Scientist: How does a nanobody grip a surface where greasy side chains lie among charged ones? Burying the first pays, but burying the second without partners costs. Our target is a multiubiquitin domain-containing protein from Aetokthonos hydrillicola.

Target sequence: MINRELPTDKADNFTEAIREEILDEIADLEEYARQGKQPPLCRGYRIRINGERYVVHTPFPTGREILQIANLNPPENYTLRLKATGQQPRKVELNEKVDLRHPGIEKFKALPRDQQEG

Starting nanobody: EVQLVESGGGLVQPGGSLRLSCAASGSISSRIPKAWYRQAPGKGRELVAGITTFGNTNYADSVKGRFTISRDNAKNTLYLQMNSLRPEDTAVYYCAFIQVINPNLESDTYWGQGTLVTVSS

This is the structural model for those sequences.
């Protein structure tokens, strides 16, 4: 699980300040949306996908990663839509990073791509 | 798809001032840590100033009291006000948008292409 680090060649105080802002909790996105509040930077985020709840350990998952967490494989066989408060559901592309801290995120829905596949 | 566009560099006399800007375009959150780094000829890249998601600032000792980092989250833009410039501030200045991807501080860091600041009489 170790791929990258912060730019480190003089970042010790800045890096620690970033670390101190990460809350040791799981932010429930539906709860924050209901309260009209922005989720803080947390160690994880609880999201709803097709009615079921999952925990994501990054504030910036891609659409692909969201589908994979819901065990919807391969992700290419699905479309993903995001519903935010007061907005029509919008499509999330597979390589699009979603900001889970954006205010108002209520839920995701994923549907099979129903083309000419039988 | 994410592009950071820096501006505001140039040639200035000692004691002068410059204001750097860095505007992000593309699909990147505005609510992430951001920083200015610099690299002088023959030296490594070093942190100049950083601003966290909550707005806490950090400065290199060599620039404290002279430089001020700020941001505009609505425009997804980062600024550096540089006052009382000295020849040793001569460097290429880079903005960085730091997308922390997990609690262990692994991150995807987006870099600008750099803007040259030359402080010389």
């Amino acid at each position: 699980m170790i791929n990258r680090e912060l730019p480190t060649d003089k970042a010790d105080n800045f890096t620690e300040a970033i670390r101190e802002e990460i809350l040791d909790e799981i932010a429930d996105l539906e709860e924050y949306a209901r309260q009209g509040k922005q989720p803080p930077l947390c160690r994880g985020y609880r999201i709803r996908i097709n009615g079921e709840r999952y925990v994501v350990h990054t504030p910036f998952p891609t659409g692909r990663e969201i589908l994979q967490i819901a065990n919807l494989n391969p992700p290419e066989n699905y479309t993903l839509r995001l519903k935010a408060t007061g907005q029509q559901p919008r499509k999330v592309e597979l390589n699009e990073k979603v900001d889970l801290r954006h205010p108002g995120i209520e839920k995701f829905k994923a549907l099979p791509r129903d083309q000419q596949e039988g | 798809e994410v592009q950071l566009v820096e501006s505001g560099g140039g040639l200035v006399q000692p004691g002068g001032s410059l204001r750097l800007s860095c505007a992000a375009s593309g699909s990147i959150s505005s609510r992430i840590p951001k920083a200015w780094y610099r690299q002088a000829p023959g030296k490594g890249r070093e942190l100049v100033a950083g601003i966290t998601t909550f707005g806490n600032t950090n400065y290199a000792d060599s620039v404290k009291g002279r430089f001020t980092i700020s941001r505009d989250n609505a425009k997804n833009t980062l600024y550096l006000q540089m006052n009382s410039l000295r020849p040793e501030d001569t460097a290429v200045y880079y903005c960085a948008f730091i997308q922390v991807i997990n609690p262990n501080l692994e991150s995807d860091t987006y870099w600008g292409q750099g803007t040259l600041v030359t402080v010389s009489s």

Colleague: Every structure and binding outcome here is computed, not measured. Numbering is sequential along each chain, not an antibody scheme. Changes are always in the binder, and each mutant is compared with the baseline, the best design so far.

Scientist: Leu105 rests on target Arg19, Ser107 grazes target Glu5 and Leu6, and Asp108 pairs with target Arg4 and Lys97. How would methionine, aspartate and glutamate, respectively, affect binding?

Colleague: It likely wouldn't change, going by the prediction, so the baseline stays. The mutant has no reliable pose, leaving its contacts uncertain.

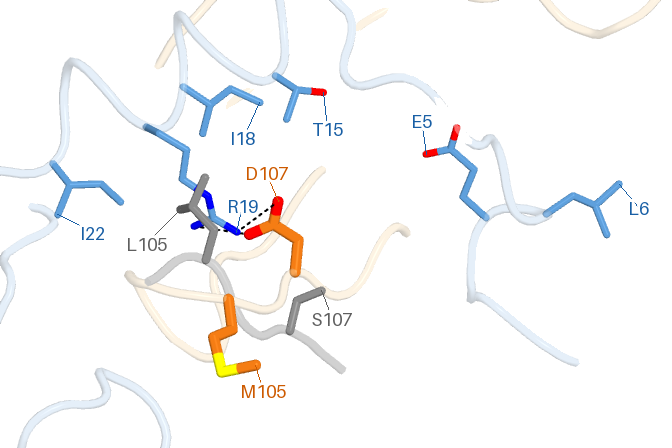
Met105 and Asp107 near target Glu5, Leu6 and Arg19, with old side chains gray, new ones orange and target residues blue. Throughout, dashed lines are the polar contacts of just the one model drawn; the discussion ignores those that don't recur across predictions.

Scientist: Gln99 lies against target Phe60, and Thr109 brushes target Pro7. True or false: glutamate and phenylalanine in their respective places weaken binding.

Colleague: False, it is predicted to strengthen, and both changes are kept. Glu99 retains Phe60 and adds a salt bridge to target Lys97. The pose shifts, Phe109 packs on target Glu5, and binder residues 107 and 109 form backbone hydrogen bonds with target Glu5 and Asn3. Charge pairing and strand-like pairing may both contribute.

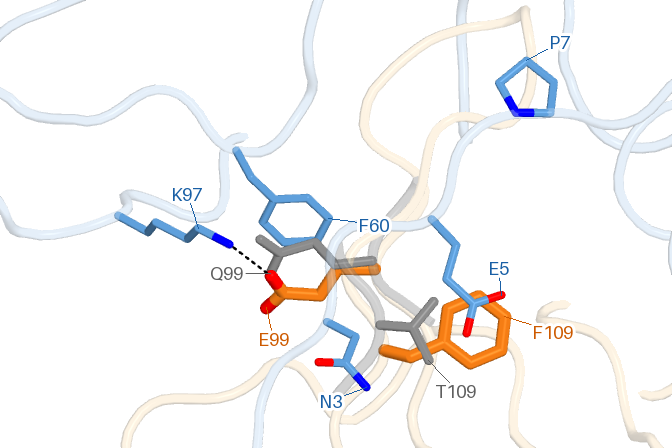
Glu99 and Phe109 with target Asn3, Glu5, Phe60 and Lys97.

Scientist: Arg31 bonds to target Gln38 and Arg101, Phe54 contacts target Glu21, and Pro103 touches target Arg43. With histidine, glycine and tryptophan, respectively, is binding tightened or loosened?

Colleague: Tightened, in the model, giving a new baseline. His31 loses Gln38, while Gly54 keeps the backbone bond to Glu21. Trp103 spreads over target Ile22, Leu23, Asp24 and Arg43, and its backbone bonds to target Arg19. That broad ring plausibly helps, though its effect isn't isolated.

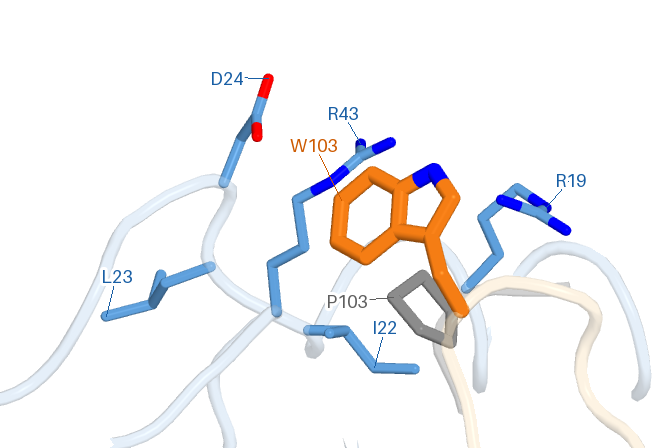
Trp103 with target Arg19, Ile22, Leu23, Asp24 and Arg43.

Scientist: Pro33 sits on target Ile18, Val100 skims target Ile18 and Phe60, and Asp108 bridges target Arg4 and Lys97. What would alanine, glutamate and serine, respectively, do?

Colleague: They would greatly weaken predicted binding, leaving no dependable pose. Serine cannot form salt bridges, and glutamate probably brings charge into greasy surroundings.

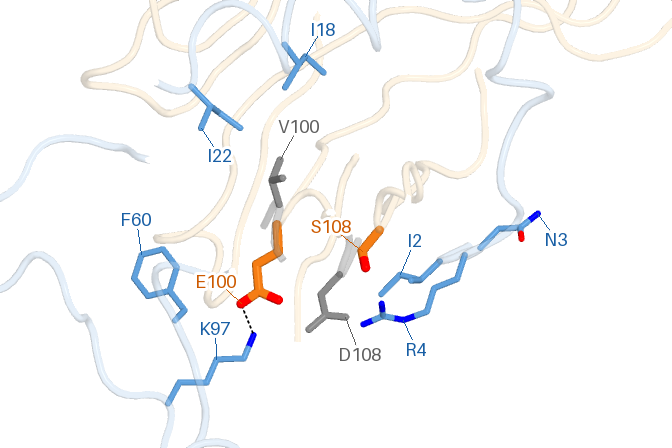
Glu100 and Ser108 near target Arg4, Ile18, Phe60 and Lys97.

Scientist: His31 bonds through its backbone to target Arg101; Ile101 does likewise to target Thr58 and touches target Arg4. True or false: glutamine in place of His31, with leucine in place of Ile101, weakens binding.

Colleague: False, the modelled binding is stronger, and both carry forward. Gln31 touches target Gln38, and Leu101 adds target Phe60 to the old contacts. Leucine's different branching may suit that ring.

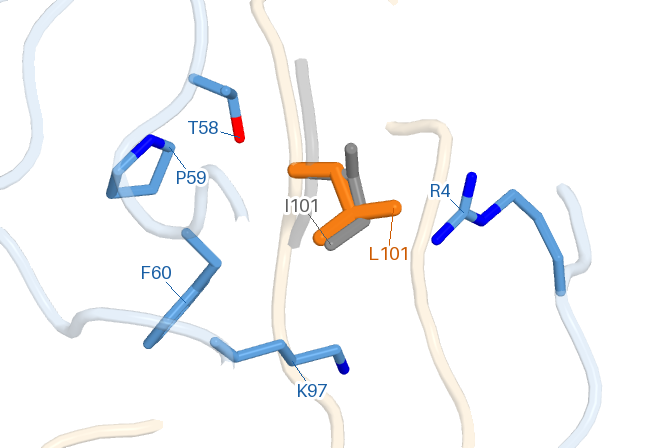
Leu101 with target Arg4, Thr58 and Phe60.

Scientist: Thr52 nestles among target Phe14, Ala17, Ile18 and Glu21. It and Gly54 hydrogen-bond to Glu21, while Leu105 touches target Pro7 and Arg19. With aspartates at 52 and 54 and serine at 105, is binding tighter or looser?

Colleague: Far looser, by prediction, with no trustworthy pose. The aspartates probably repel Glu21, and serine offers less packing surface.

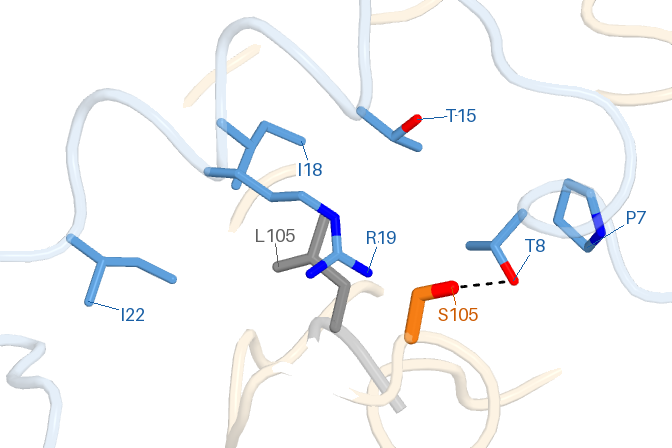
Ser105 near target Pro7, Ile18 and Arg19.

Scientist: Trp103 covers the target's Ile22 patch, and Tyr110 contacts target Ile2 and Lys97. How would aspartate in place of Trp103, with isoleucine in place of Tyr110, alter the interaction?

Colleague: It is expected to weaken sharply, and no clear pose emerges. Losing tryptophan's packing or tyrosine's hydrogen bond to Lys97 could be responsible.

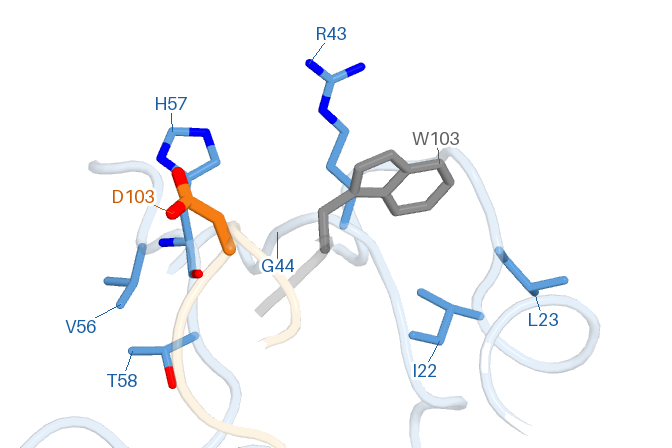
Asp103 near target Ile22, Leu23 and Arg43, overlaid on the baseline's pose.

Scientist: Ser107 pairs backbones with target Glu5. True or false: alanine in its place weakens binding.

Colleague: False, predicted binding improves, so Ala107 joins the baseline. The backbone bond survives, suggesting the hydroxyl is dispensable. Elsewhere, Thr53 gains target Leu41 and Gln31 loses target Arg101, but the contacts don't clearly explain the improvement.

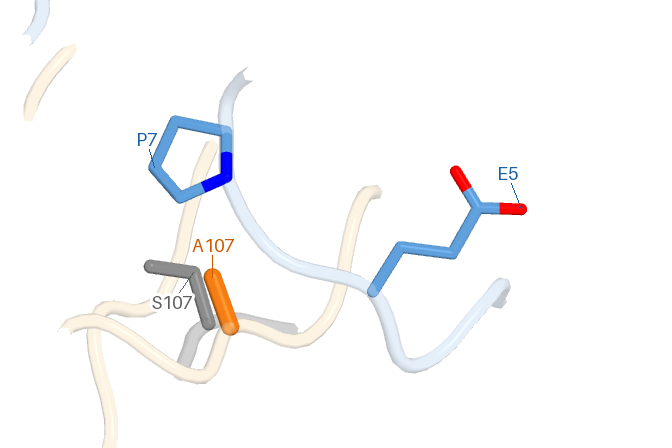
Ala107 beside target Glu5 and Pro7.

Scientist: Thr53 touches target Leu41 and bonds through its backbone to target Glu21. Does serine in its place tighten or loosen binding?

Colleague: It loosens it, the model suggests. Ser53 only grazes target Glu21 and Arg101. Threonine's methyl probably supplies the Leu41 contact and steadies the loop.

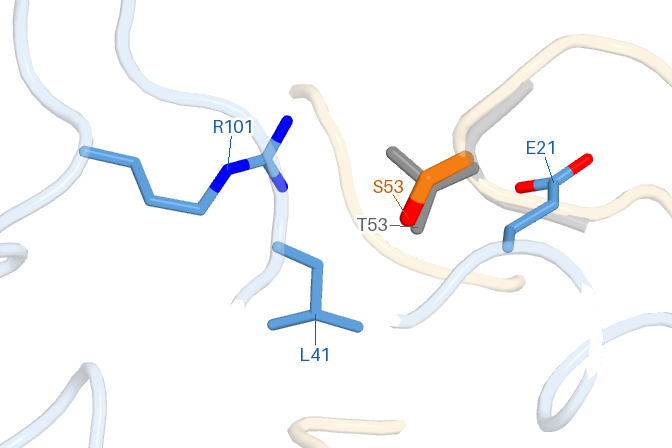
Ser53 near target Glu21, Leu41 and Arg101.

Scientist: Ser29 contacts target Phe60 and Asp99, Pro33 target Ile18, and Leu105 target Arg19. What would arginine, isoleucine and methionine, respectively, do?

Colleague: Predicted binding would fall steeply, with no credible pose. Met105 also appears in the mutant that scarcely differs from the start, so crowding at 29 or 33 seems likelier.

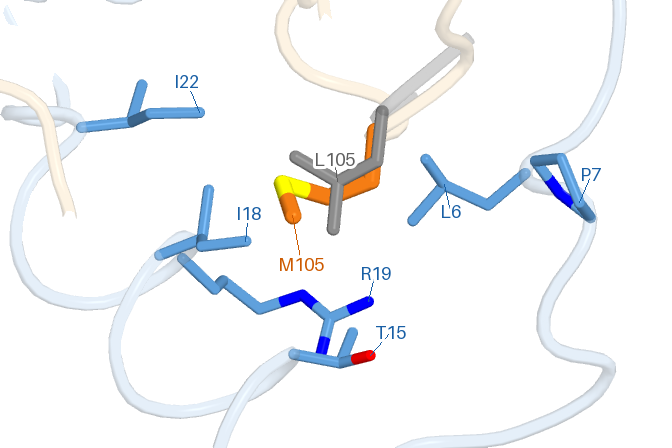
Met105 near target Pro7, Ile18 and Arg19.

Scientist: Gly50 skims target Phe14, Leu105 meets target Arg19, and Ala107 pairs with target Glu5. True or false: phenylalanine at 50 and tyrosines at 105 and 107 weaken binding.

Colleague: True, drastically so in the prediction, which gives no firm pose. The rings may not fit, especially where they replace tiny residues.

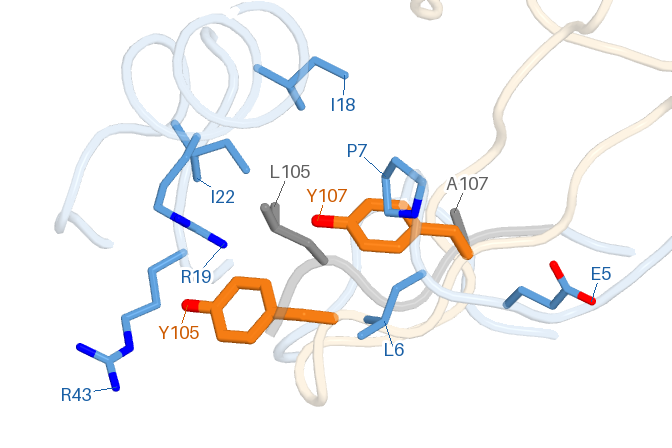
Tyr105 and Tyr107 near target Glu5, Pro7 and Arg19, overlaid on the baseline's pose.

Scientist: Asp108 bridges target Arg4 and Lys97, and both it and Tyr110 touch target Ile2. With tryptophan in place of Asp108 and methionine in place of Tyr110, is binding tightened or loosened?

Colleague: Much loosened, as modelled. Trp108 touches only target Asn3, Met110 has no lasting contact, and Ser29 and Ile32 leave target Phe60. The lost salt bridges are a likely cause.

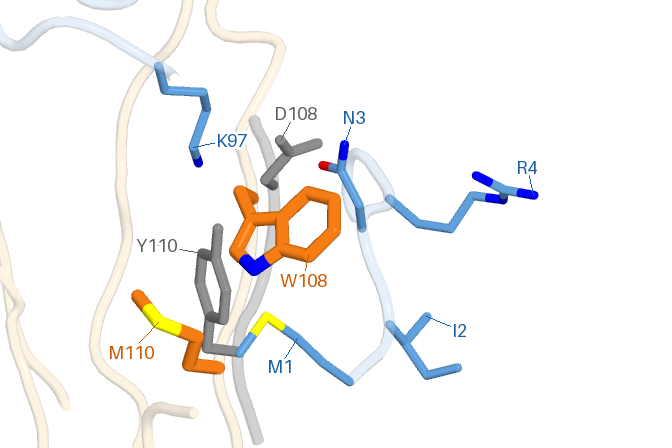
Trp108 and Met110 near target Ile2, Asn3, Arg4 and Lys97.

Scientist: Gly50 and Ile51 graze target Phe14, and Leu101 packs against target Arg4 and Phe60. How would lysine, valine and glycine, respectively, change things?

Colleague: They would weaken computed binding severely, leaving the pose unresolved. Lysine may crowd Phe14, while glycine removes leucine's packing.

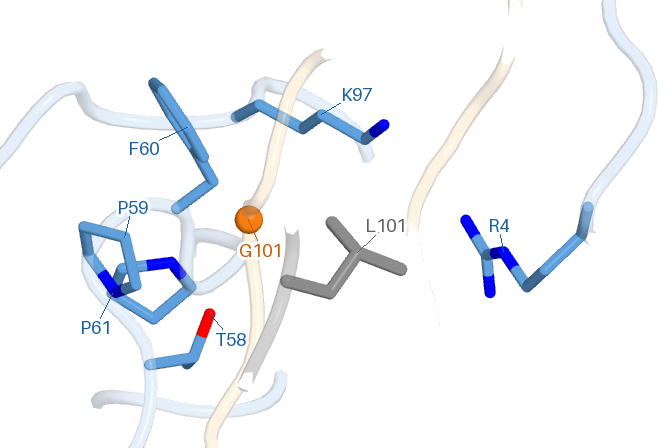
Gly101 near target Arg4, Thr58 and Phe60, overlaid on the baseline's pose.

Scientist: Ser29 touches target Phe60 and hydrogen-bonds to target Asp99; Asn56 brushes target Glu21. True or false: glycine and histidine in their respective places weaken binding.

Colleague: True, it is predicted to weaken. His56 reaches target Ala17, but Gly29 holds nothing steadily and Ile32 loses Phe60, which may outweigh that gain.

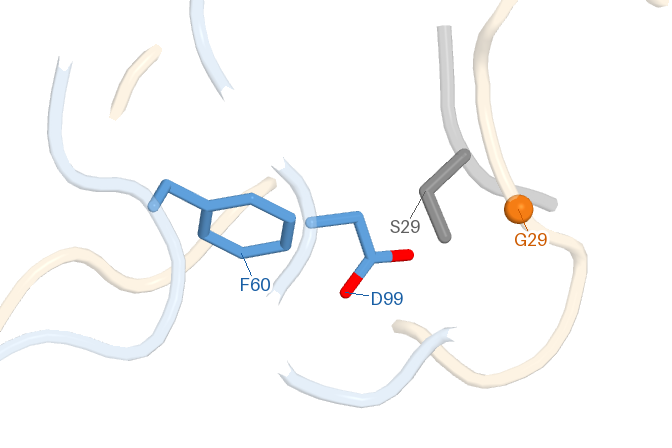
Gly29 near target Phe60 and Asp99.

Scientist: And with only glycine in place of Ser29, tighter or looser?

Colleague: Looser, by the look of the model, so this change alone does harm. Both Ser29 contacts vanish and Ile32 again leaves target Phe60, although Gln31 regains target Arg101. Serine probably anchors this loop.

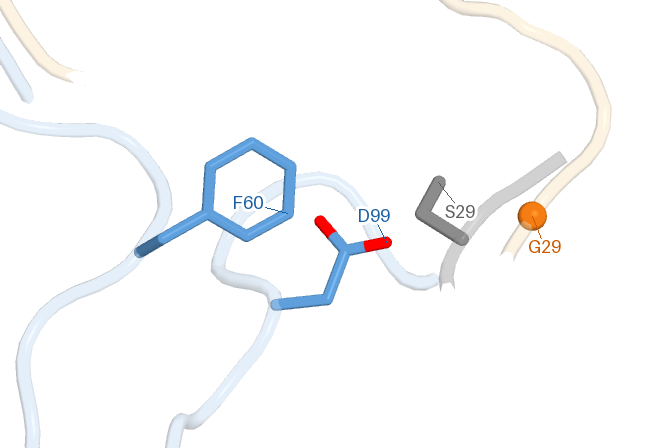
Gly29 as a single change, near target Phe60 and Asp99.

Scientist: Ile32 leans on target Phe60, and Asn58 on target Asn13 and Phe14. What would glutamate and glycine, respectively, do?

Colleague: They would cut predicted binding heavily. Both barely reach their old partners, and Ser29 loses its hold too. A charge presumably suits Phe60 poorly, and glycine leaves Phe14 less covered.

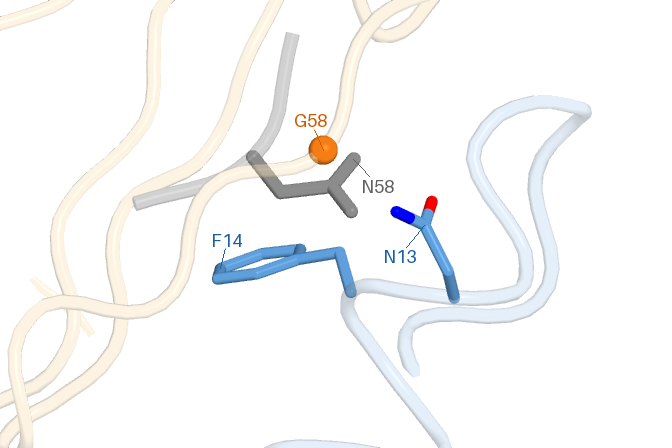
Gly58 near target Asn13 and Phe14.

Scientist: Val100 lightly touches target Ile18, Ile22, Pro59 and Phe60. True or false: isoleucine in its place, with glycine in place of Ser29, weakens binding.

Colleague: True, according to the prediction. Ile100 packs on target Ile18 and Leu41, but Thr53 loses Leu41 and Gly29 again lacks steady contacts. Glycine alone could account for the decline, so isoleucine's worth is unclear.

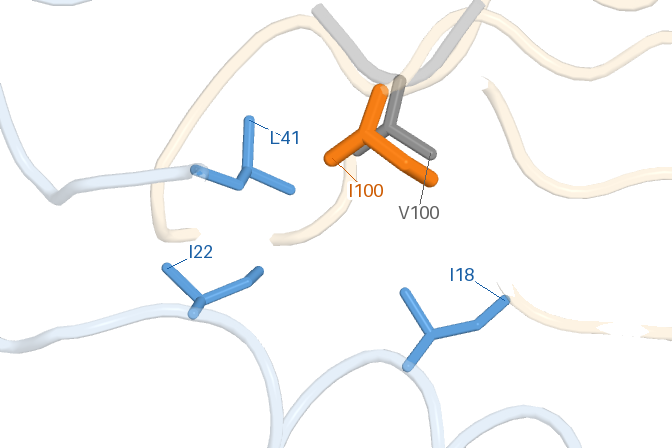
Ile100 with target Ile18, Ile22 and Leu41.

Scientist: Thr53 contacts target Glu21 and Leu41, Ala107 target Glu5, and Tyr110 target Ile2. With asparagine, leucine and phenylalanine, respectively, is binding tightened or loosened?

Colleague: Greatly loosened, the model indicates, with no convincing pose. Asparagine lacks threonine's methyl and leucine may crowd the backbone pairing, but the causes can't be separated.

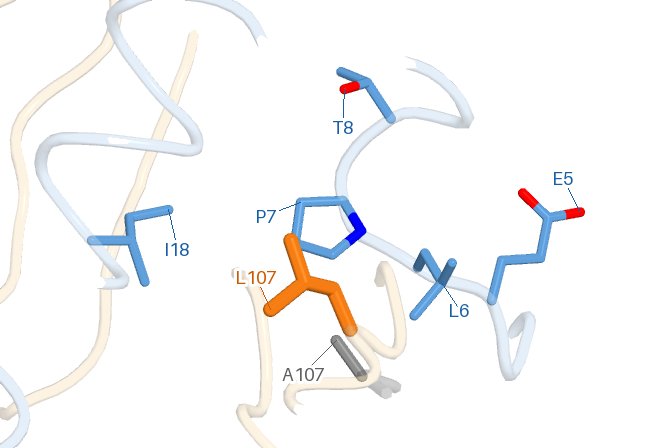
Leu107 near target Glu5, Leu6 and Pro7, overlaid on the baseline's pose.

Scientist: Which design is best overall?

Colleague: The one carrying Gln31, Gly54, Glu99, Leu101, Trp103, Ala107 and Phe109. It has a confidently modelled interface and is predicted to bind far better than the start.

Final sequence: EVQLVESGGGLVQPGGSLRLSCAASGSISSQIPKAWYRQAPGKGRELVAGITTGGNTNYADSVKGRFTISRDNAKNTLYLQMNSLRPEDTAVYYCAFIEVLNWNLEADFYWGQGTLVTVSS

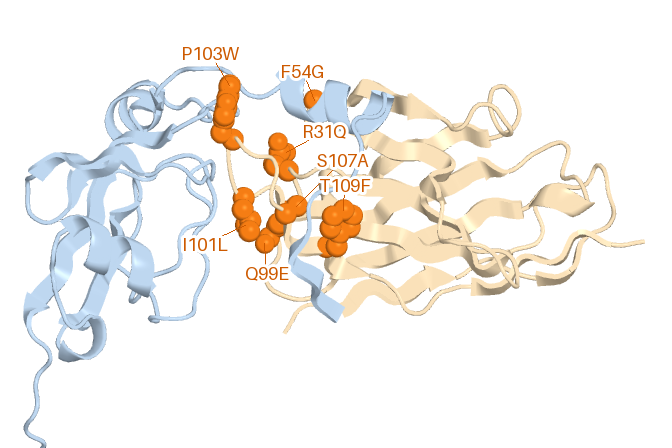
The final complex, target pale blue and binder pale orange, with side chains that differ from the start as orange spheres.

Scientist: So what does this target want?

Colleague: The predictions favor acidic binder residues at 99 and 108, facing target Lys97 and Arg4, and backbone pairing from 107, 109 and 111 along the target's opening strand. They favor nonpolar side chains at 32 and 101 against target Phe60, and aromatic ones at 103 over target Ile22 and Leu23 and at 109 along that strand. Ser29 supplies a hydrogen bond to target Asp99, while Thr52 and Thr53 hold target Glu21.

Single changes support serine at 29, threonine at 53 and alanine at 107 most directly. Less certainly, since the changes come in groups, the predictions argue against acids facing target Glu21, charges against the greasy patches, bulk at binder positions 50 and 107, and giving up the acid at 108.